Scientist: Which surface does this 77-residue minibinder cover on its target, an antitoxin from Actinomycetota?

The target sequence is: MSKTLIDIDDETLALAAEVLGTATKKDTVNAALGEVVARYRRERAIAELAVLAEQGAFDALLESGFEEEAWR

The starting binder is: SAAAPGEIVTPEALRELAIQLRRAEIIVRHLKKEGEAKAAKVESLLLELTKNEGVSTQISDLREVLGIVERSVRRRQ

Predicted complex (target, then binder):
Amino acid sequence: MSKTLIDIDDETLALAAEVLGTATKKDTVNAALGEVVARYRRERAIAELAVLAEQGAFDALLESGFEEEAWR
Amino acid sequence: SAAAPGEIVTPEALRELAIQLRRAEIIVRHLKKEGEAKAAKVESLLLELTKNEGVSTQISDLREVLGIVERSVRRRQ
């Protein structure tokens, strides 16, 4: 945890605090940064899974009872 | 999975999330039969979709990934 002095738009911060349900400026800023990072990690995970699918990572599922079990 | 701030989570949404999570678990279990390293990688990526997100987002993302897997498997048929 580090401390930094930053200039923040008060109206934006107030709306973010309301949306995020946070009580302090610190919690609001940290929660907002956390959401940006979480979105990035999620989008990257989906992209990596798509690449694995293109490379045939899921081909072995063809030869099992997988589809009957998973999509019934 | 925790709801996002301000999100209303219905019993229907929880049932849908459970279905998608079950499908993801079945994929990983079948991949483990073929090899632990690939299965572990896929499992870690799927877990990223459930971290720090609301129920609606998790459902949407899991559906997207499961669709990718389904199309990949059917392309080989």

Colleague: Mainly the helical C-terminal half. The binder's three helices cover a hydrophobic strip including the target's Ile46, Leu49, Phe58, Leu61 and Phe66, bordered by Arg42 and several acidic residues. All structures and binding effects here are computed, not measured.

Scientist: In helix 1, binder Arg23 rests on target Ala70 and hydrogen-bonds to its backbone. How does p.Arg23Lys compare with the parent sequence?

Colleague: Its predicted affinity matches closely, so the parent stays. Lysine loses the hydrogen bond but keeps the packing and positive charge, which may be enough.

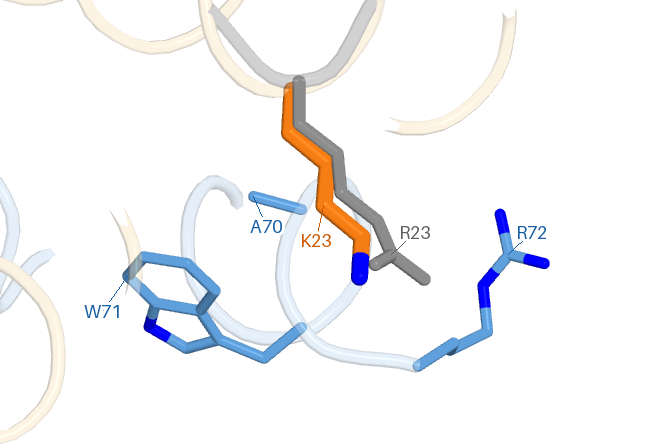
The p.Arg23Lys site near target Ala70, Trp71 and Arg72, with the old side chain gray, the new one orange and target residues blue. The close-ups each come from a single predicted structure, whose polar contacts are dashed; the text follows the consensus of the predictions, so the two can differ.

Scientist: Binder Arg76, in helix 3, touches target Leu62 and forms a salt bridge with Asp59. What happens with p.Arg76Lys?

Colleague: Predicted binding stays level, and arginine remains. Lysine makes the same contacts, so either base seems suitable.

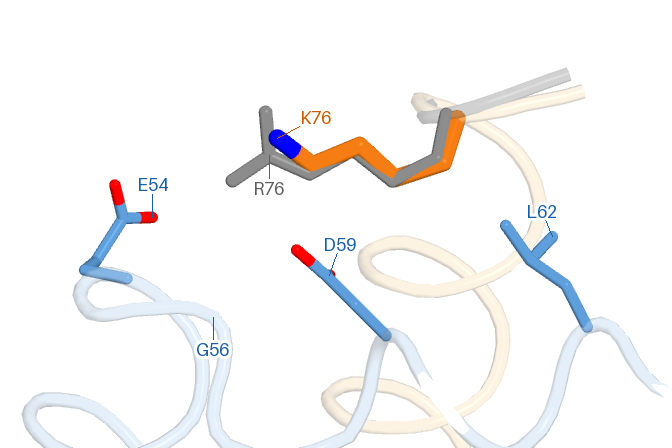
The p.Arg76Lys site with target Asp59 and Leu62.

Scientist: Binder loop residue Lys38 lies against target Ala57 and hydrogen-bonds to its backbone. What is the effect of p.Lys38Leu?

Colleague: None, as modelled. Leucine keeps the packing without the bond, which apparently adds little. The change is left behind.

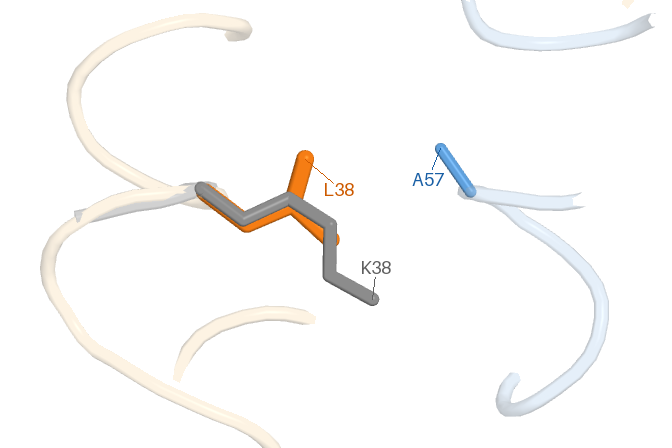
The p.Lys38Leu site with target Ala57.

Scientist: Pro5, in the binder's opening loop, touches target Leu20. Would you keep p.Pro5Leu or drop it?

Colleague: Either way; predicted binding doesn't shift, so proline stays. Leucine meets target Val19 instead, trading one peripheral hydrophobic contact for another.

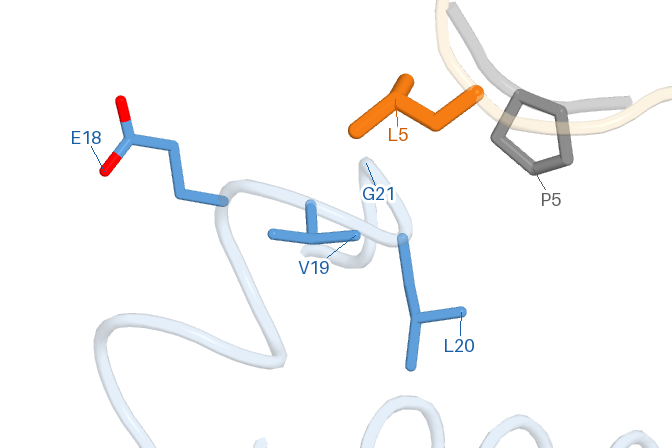
The p.Pro5Leu site with target Val19 and Leu20.

Scientist: Binder Glu70, in helix 3, leans on target Trp71. Which way does p.Glu70Arg shift affinity?

Colleague: Upward, by prediction, and this mutant becomes the parent sequence. Arginine still meets Trp71 and adds a salt bridge to target Glu67, as does binder Arg74. Replacing a negative charge with a positive one beside that acid probably explains the gain.

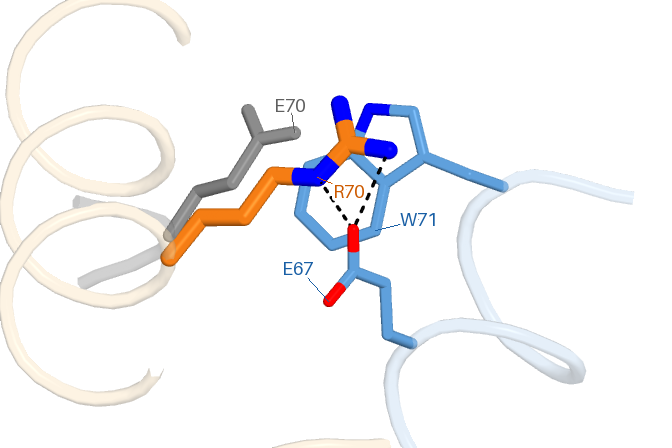
The p.Glu70Arg site with target Glu67 and Trp71.

Scientist: Binder Leu46, in helix 2, packs against target Leu49. How does p.Leu46Gln compare with the parent?

Colleague: It falls far short in the predictions and is discarded. No reliable bound arrangement emerges, so its contacts are unknown. A polar amide may disrupt the hydrophobic interface, the binder's own core, or both.

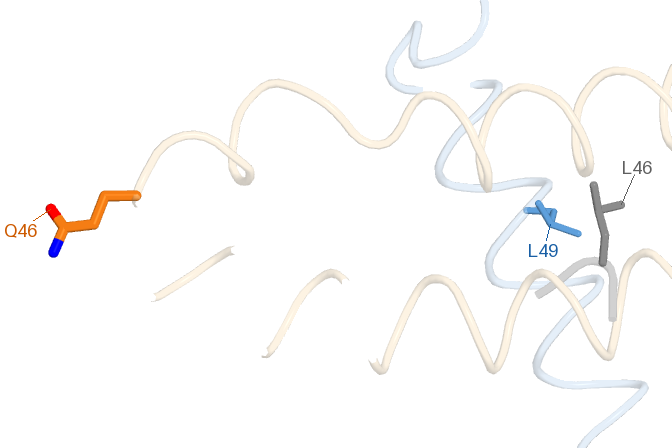
The p.Leu46Gln mutant laid onto the parent's pose, with target Leu49.

Scientist: Binder Asp61, in helix 3, touches target Ile46 and pairs with Arg42. What does p.Asp61Glu do to binding?

Colleague: It probably stays level, so aspartate remains. Glutamate preserves both contacts, including the salt bridge, suggesting room for either acid.

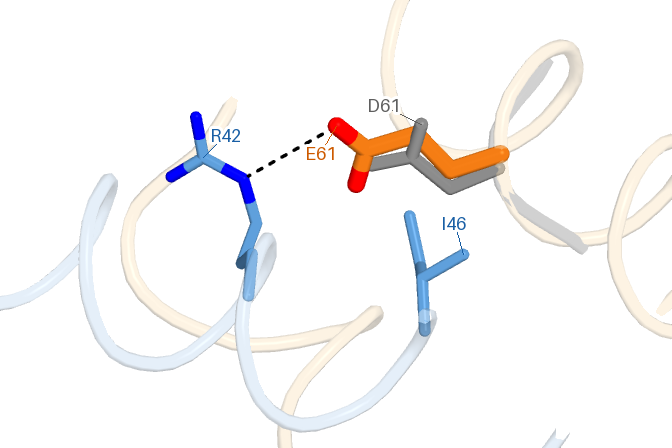
The p.Asp61Glu site with target Arg42 and Ile46.

Scientist: Binder Ser72, in helix 3, sits against target Ala53. A verdict on the effect of p.Ser72Trp?

Colleague: None is predicted, and serine stays. Tryptophan reaches target Phe58 as well as Ala53, but binder Ile27 loses Phe58 and other contacts shift. Gains and losses may cancel.

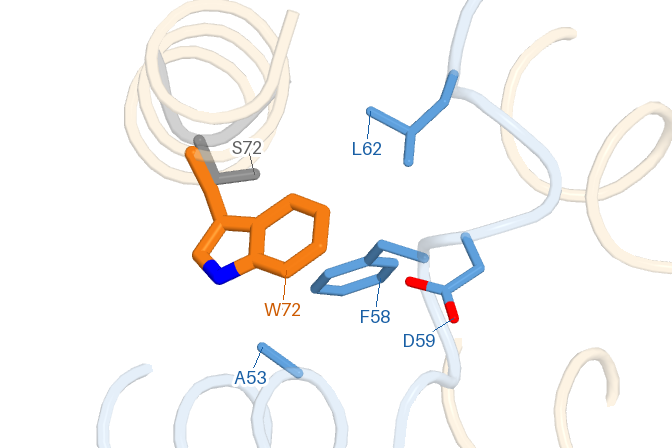
The p.Ser72Trp site with target Ala53 and Phe58, the parent laid onto the mutant's pose.

Scientist: Binder Arg74, also in helix 3, forms a salt bridge with target Glu67. Keep or drop p.Arg74Thr?

Colleague: Either way; computed binding holds, and the parent stands. Threonine makes no lasting target contact. The bridge may be dispensable because binder Arg70 also pairs with Glu67.

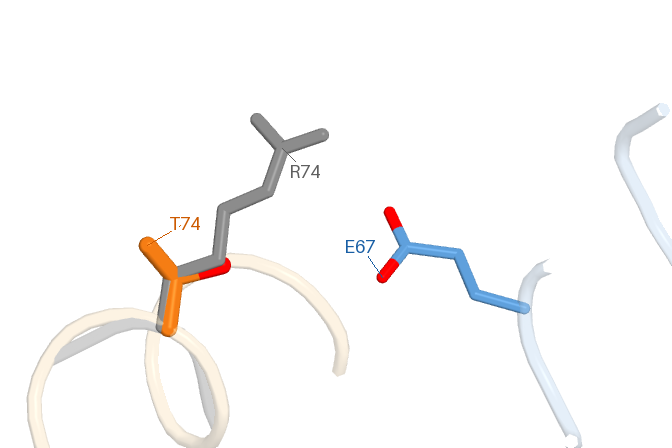
The p.Arg74Thr site with target Glu67.

Scientist: Binder Glu34, in helix 1, touches target Ala60. Which direction does affinity take with p.Glu34Trp?

Colleague: Neither; it is likely unchanged, so the change is not adopted. Tryptophan keeps that contact and hydrogen-bonds to Ala60's backbone, perhaps offset by losses such as binder His30's contact with target Leu61.

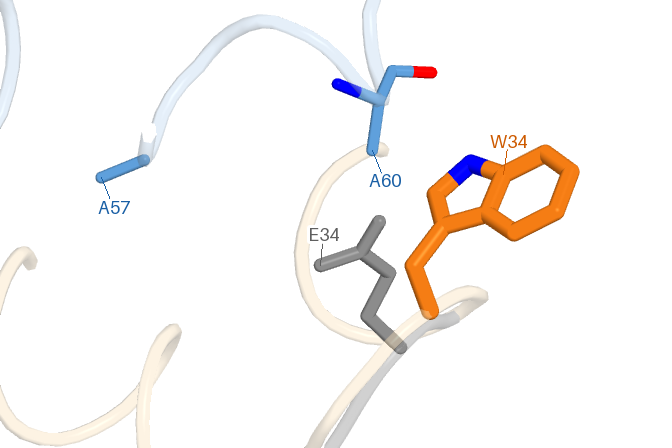
The p.Glu34Trp site with target Ala57 and Ala60.

Scientist: How does p.Glu34Lys, replacing that same glutamate beside target Ala60, compare with the parent?

Colleague: It is predicted to outperform it and becomes the parent sequence, retaining Arg70. Lysine still touches Ala60, with no salt bridge. Nearby, binder Glu36 takes over target Ala57, Lys38 moves to target Leu52, and Val42 gains target Leu49. Since neutral tryptophan brings no gain, positive charge near this acidic part of the target, or the repacking, may be responsible.

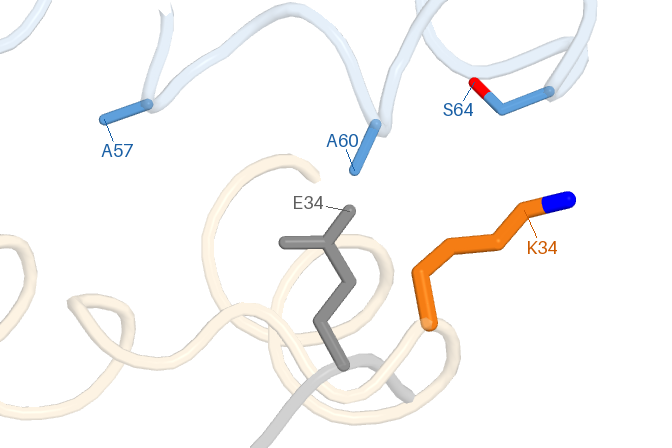
The p.Glu34Lys site with target Ala57, Ala60 and Ser64.

Scientist: Binder Ile27, in helix 1, nestles against target Phe58 and Phe66. What happens with p.Ile27Leu?

Colleague: Binding probably holds steady, and isoleucine stays. Leucine keeps both rings and adds target Leu61, while binder Val73 loses Phe66. The patch seems to accept either shape.

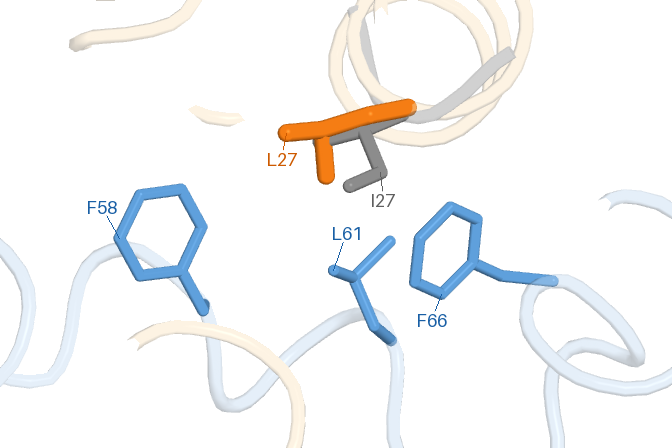
The p.Ile27Leu site with target Phe58, Leu61 and Phe66.

Scientist: Binder Val42, in helix 2, contacts target Leu49 and Phe58. The effect of p.Val42Ile?

Colleague: None, computationally, so valine remains. The extra carbon fits but finds no new partner.

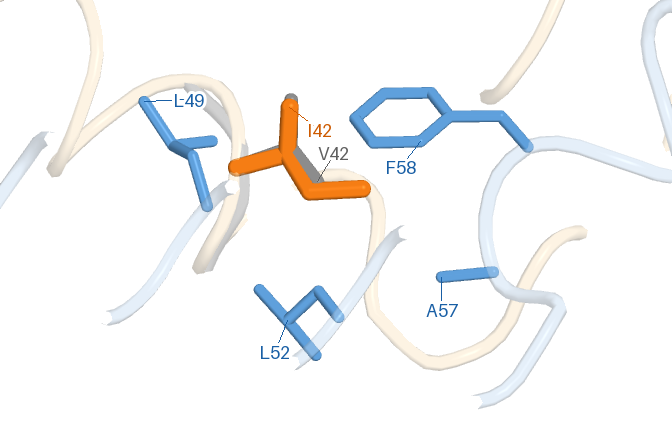
The p.Val42Ile site with target Leu49 and Phe58.

Scientist: Binder Arg23 now touches target Trp71 as well as Ala70, whose backbone it still bonds to. Keep or drop p.Arg23Met?

Colleague: Drop it; predicted binding suffers. Methionine touches both residues but loses the hydrogen bond, and binder Arg70 loses its bridge to target Glu67. Lysine gives up the same hydrogen bond without penalty, though in an earlier parent, so the missing positive charge is the likelier cause.

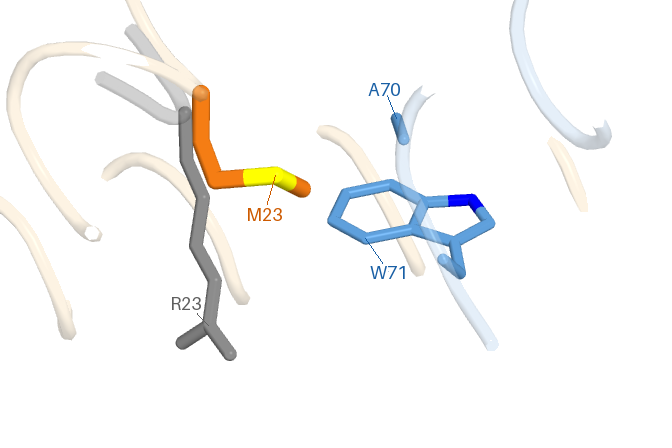
The p.Arg23Met site with target Ala70 and Trp71.

Scientist: Binder loop residue Glu53 forms a salt bridge with target Arg42. Which way does p.Glu53Arg move affinity?

Colleague: Neither way, as predicted, and glutamate stays. Arginine leaves Arg42 and only grazes target Leu20 and Glu35. Binder Asp61 also pairs with Arg42, which may cushion the loss.

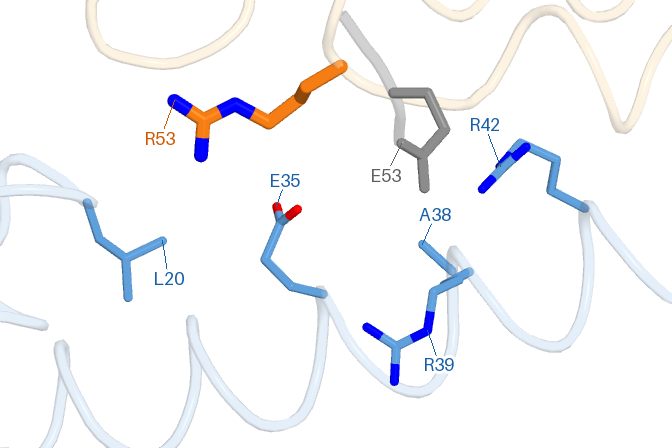
The p.Glu53Arg site with target Leu20, Glu35 and Arg42.

Scientist: In this parent, binder Ser72 hydrogen-bonds to the backbone of target Ala53. How does p.Ser72Ala compare?

Colleague: It matches closely in predicted affinity, so serine remains. Alanine merely brushes Ala53. With tryptophan also tolerated, neither the hydroxyl nor size seems decisive here.

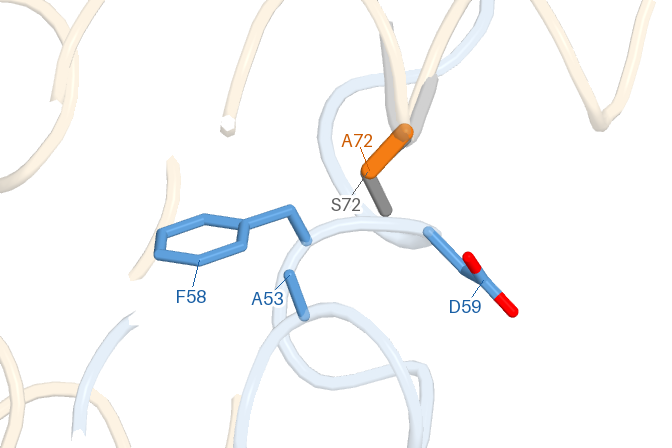
The p.Ser72Ala site with target Ala53 and Phe58.

Scientist: Which design comes out best overall?

Colleague: The one carrying p.Glu34Lys/p.Glu70Arg. It is predicted to bind far better than the start, with a confidently modelled interface.

Its sequence is: SAAAPGEIVTPEALRELAIQLRRAEIIVRHLKKKGEAKAAKVESLLLELTKNEGVSTQISDLREVLGIVRRSVRRRQ

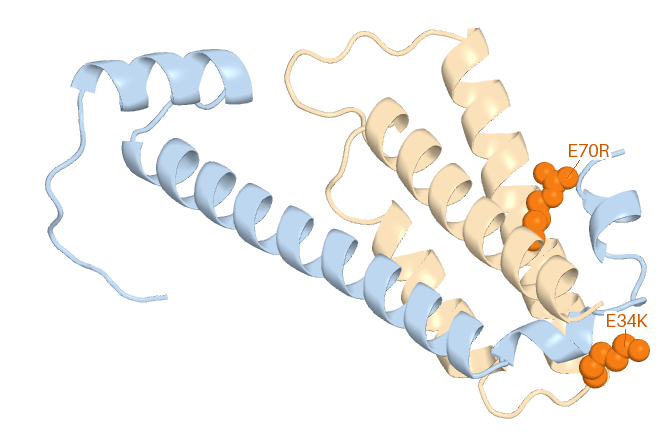
The final complex, target pale blue and binder pale orange, with the changed side chains Lys34 and Arg70 as orange spheres.

Scientist: What does this target want from a binder?

Colleague: The predictions favor a hydrophobic center with a suitably charged rim. Binder Val42, Leu45, Leu46, Leu49 and Val65 cover the target's Ile46 and Leu49 region, while binder Ile26, Ile27, Leu31, Val69 and Val73 cover target Phe58, Leu61 and Phe66. Most of these are judged from contacts alone, though similar aliphatic side chains are interchangeable at 27 and 42.

At the rim, they favor positive side chains at binder positions 23, 34 and 70, toward the target's acidic C-terminal stretch. Either acid at binder 61 suits target Arg42, and either base at binder 76 suits target Asp59. The salt bridges from binder 53 and 74 appear individually expendable, and tryptophan at 34 or 72 brings no predicted gain. They argue against leaving glutamate at binder 34 or 70, removing the charge at 23 and, above all, putting a polar residue such as glutamine in place of binder Leu46.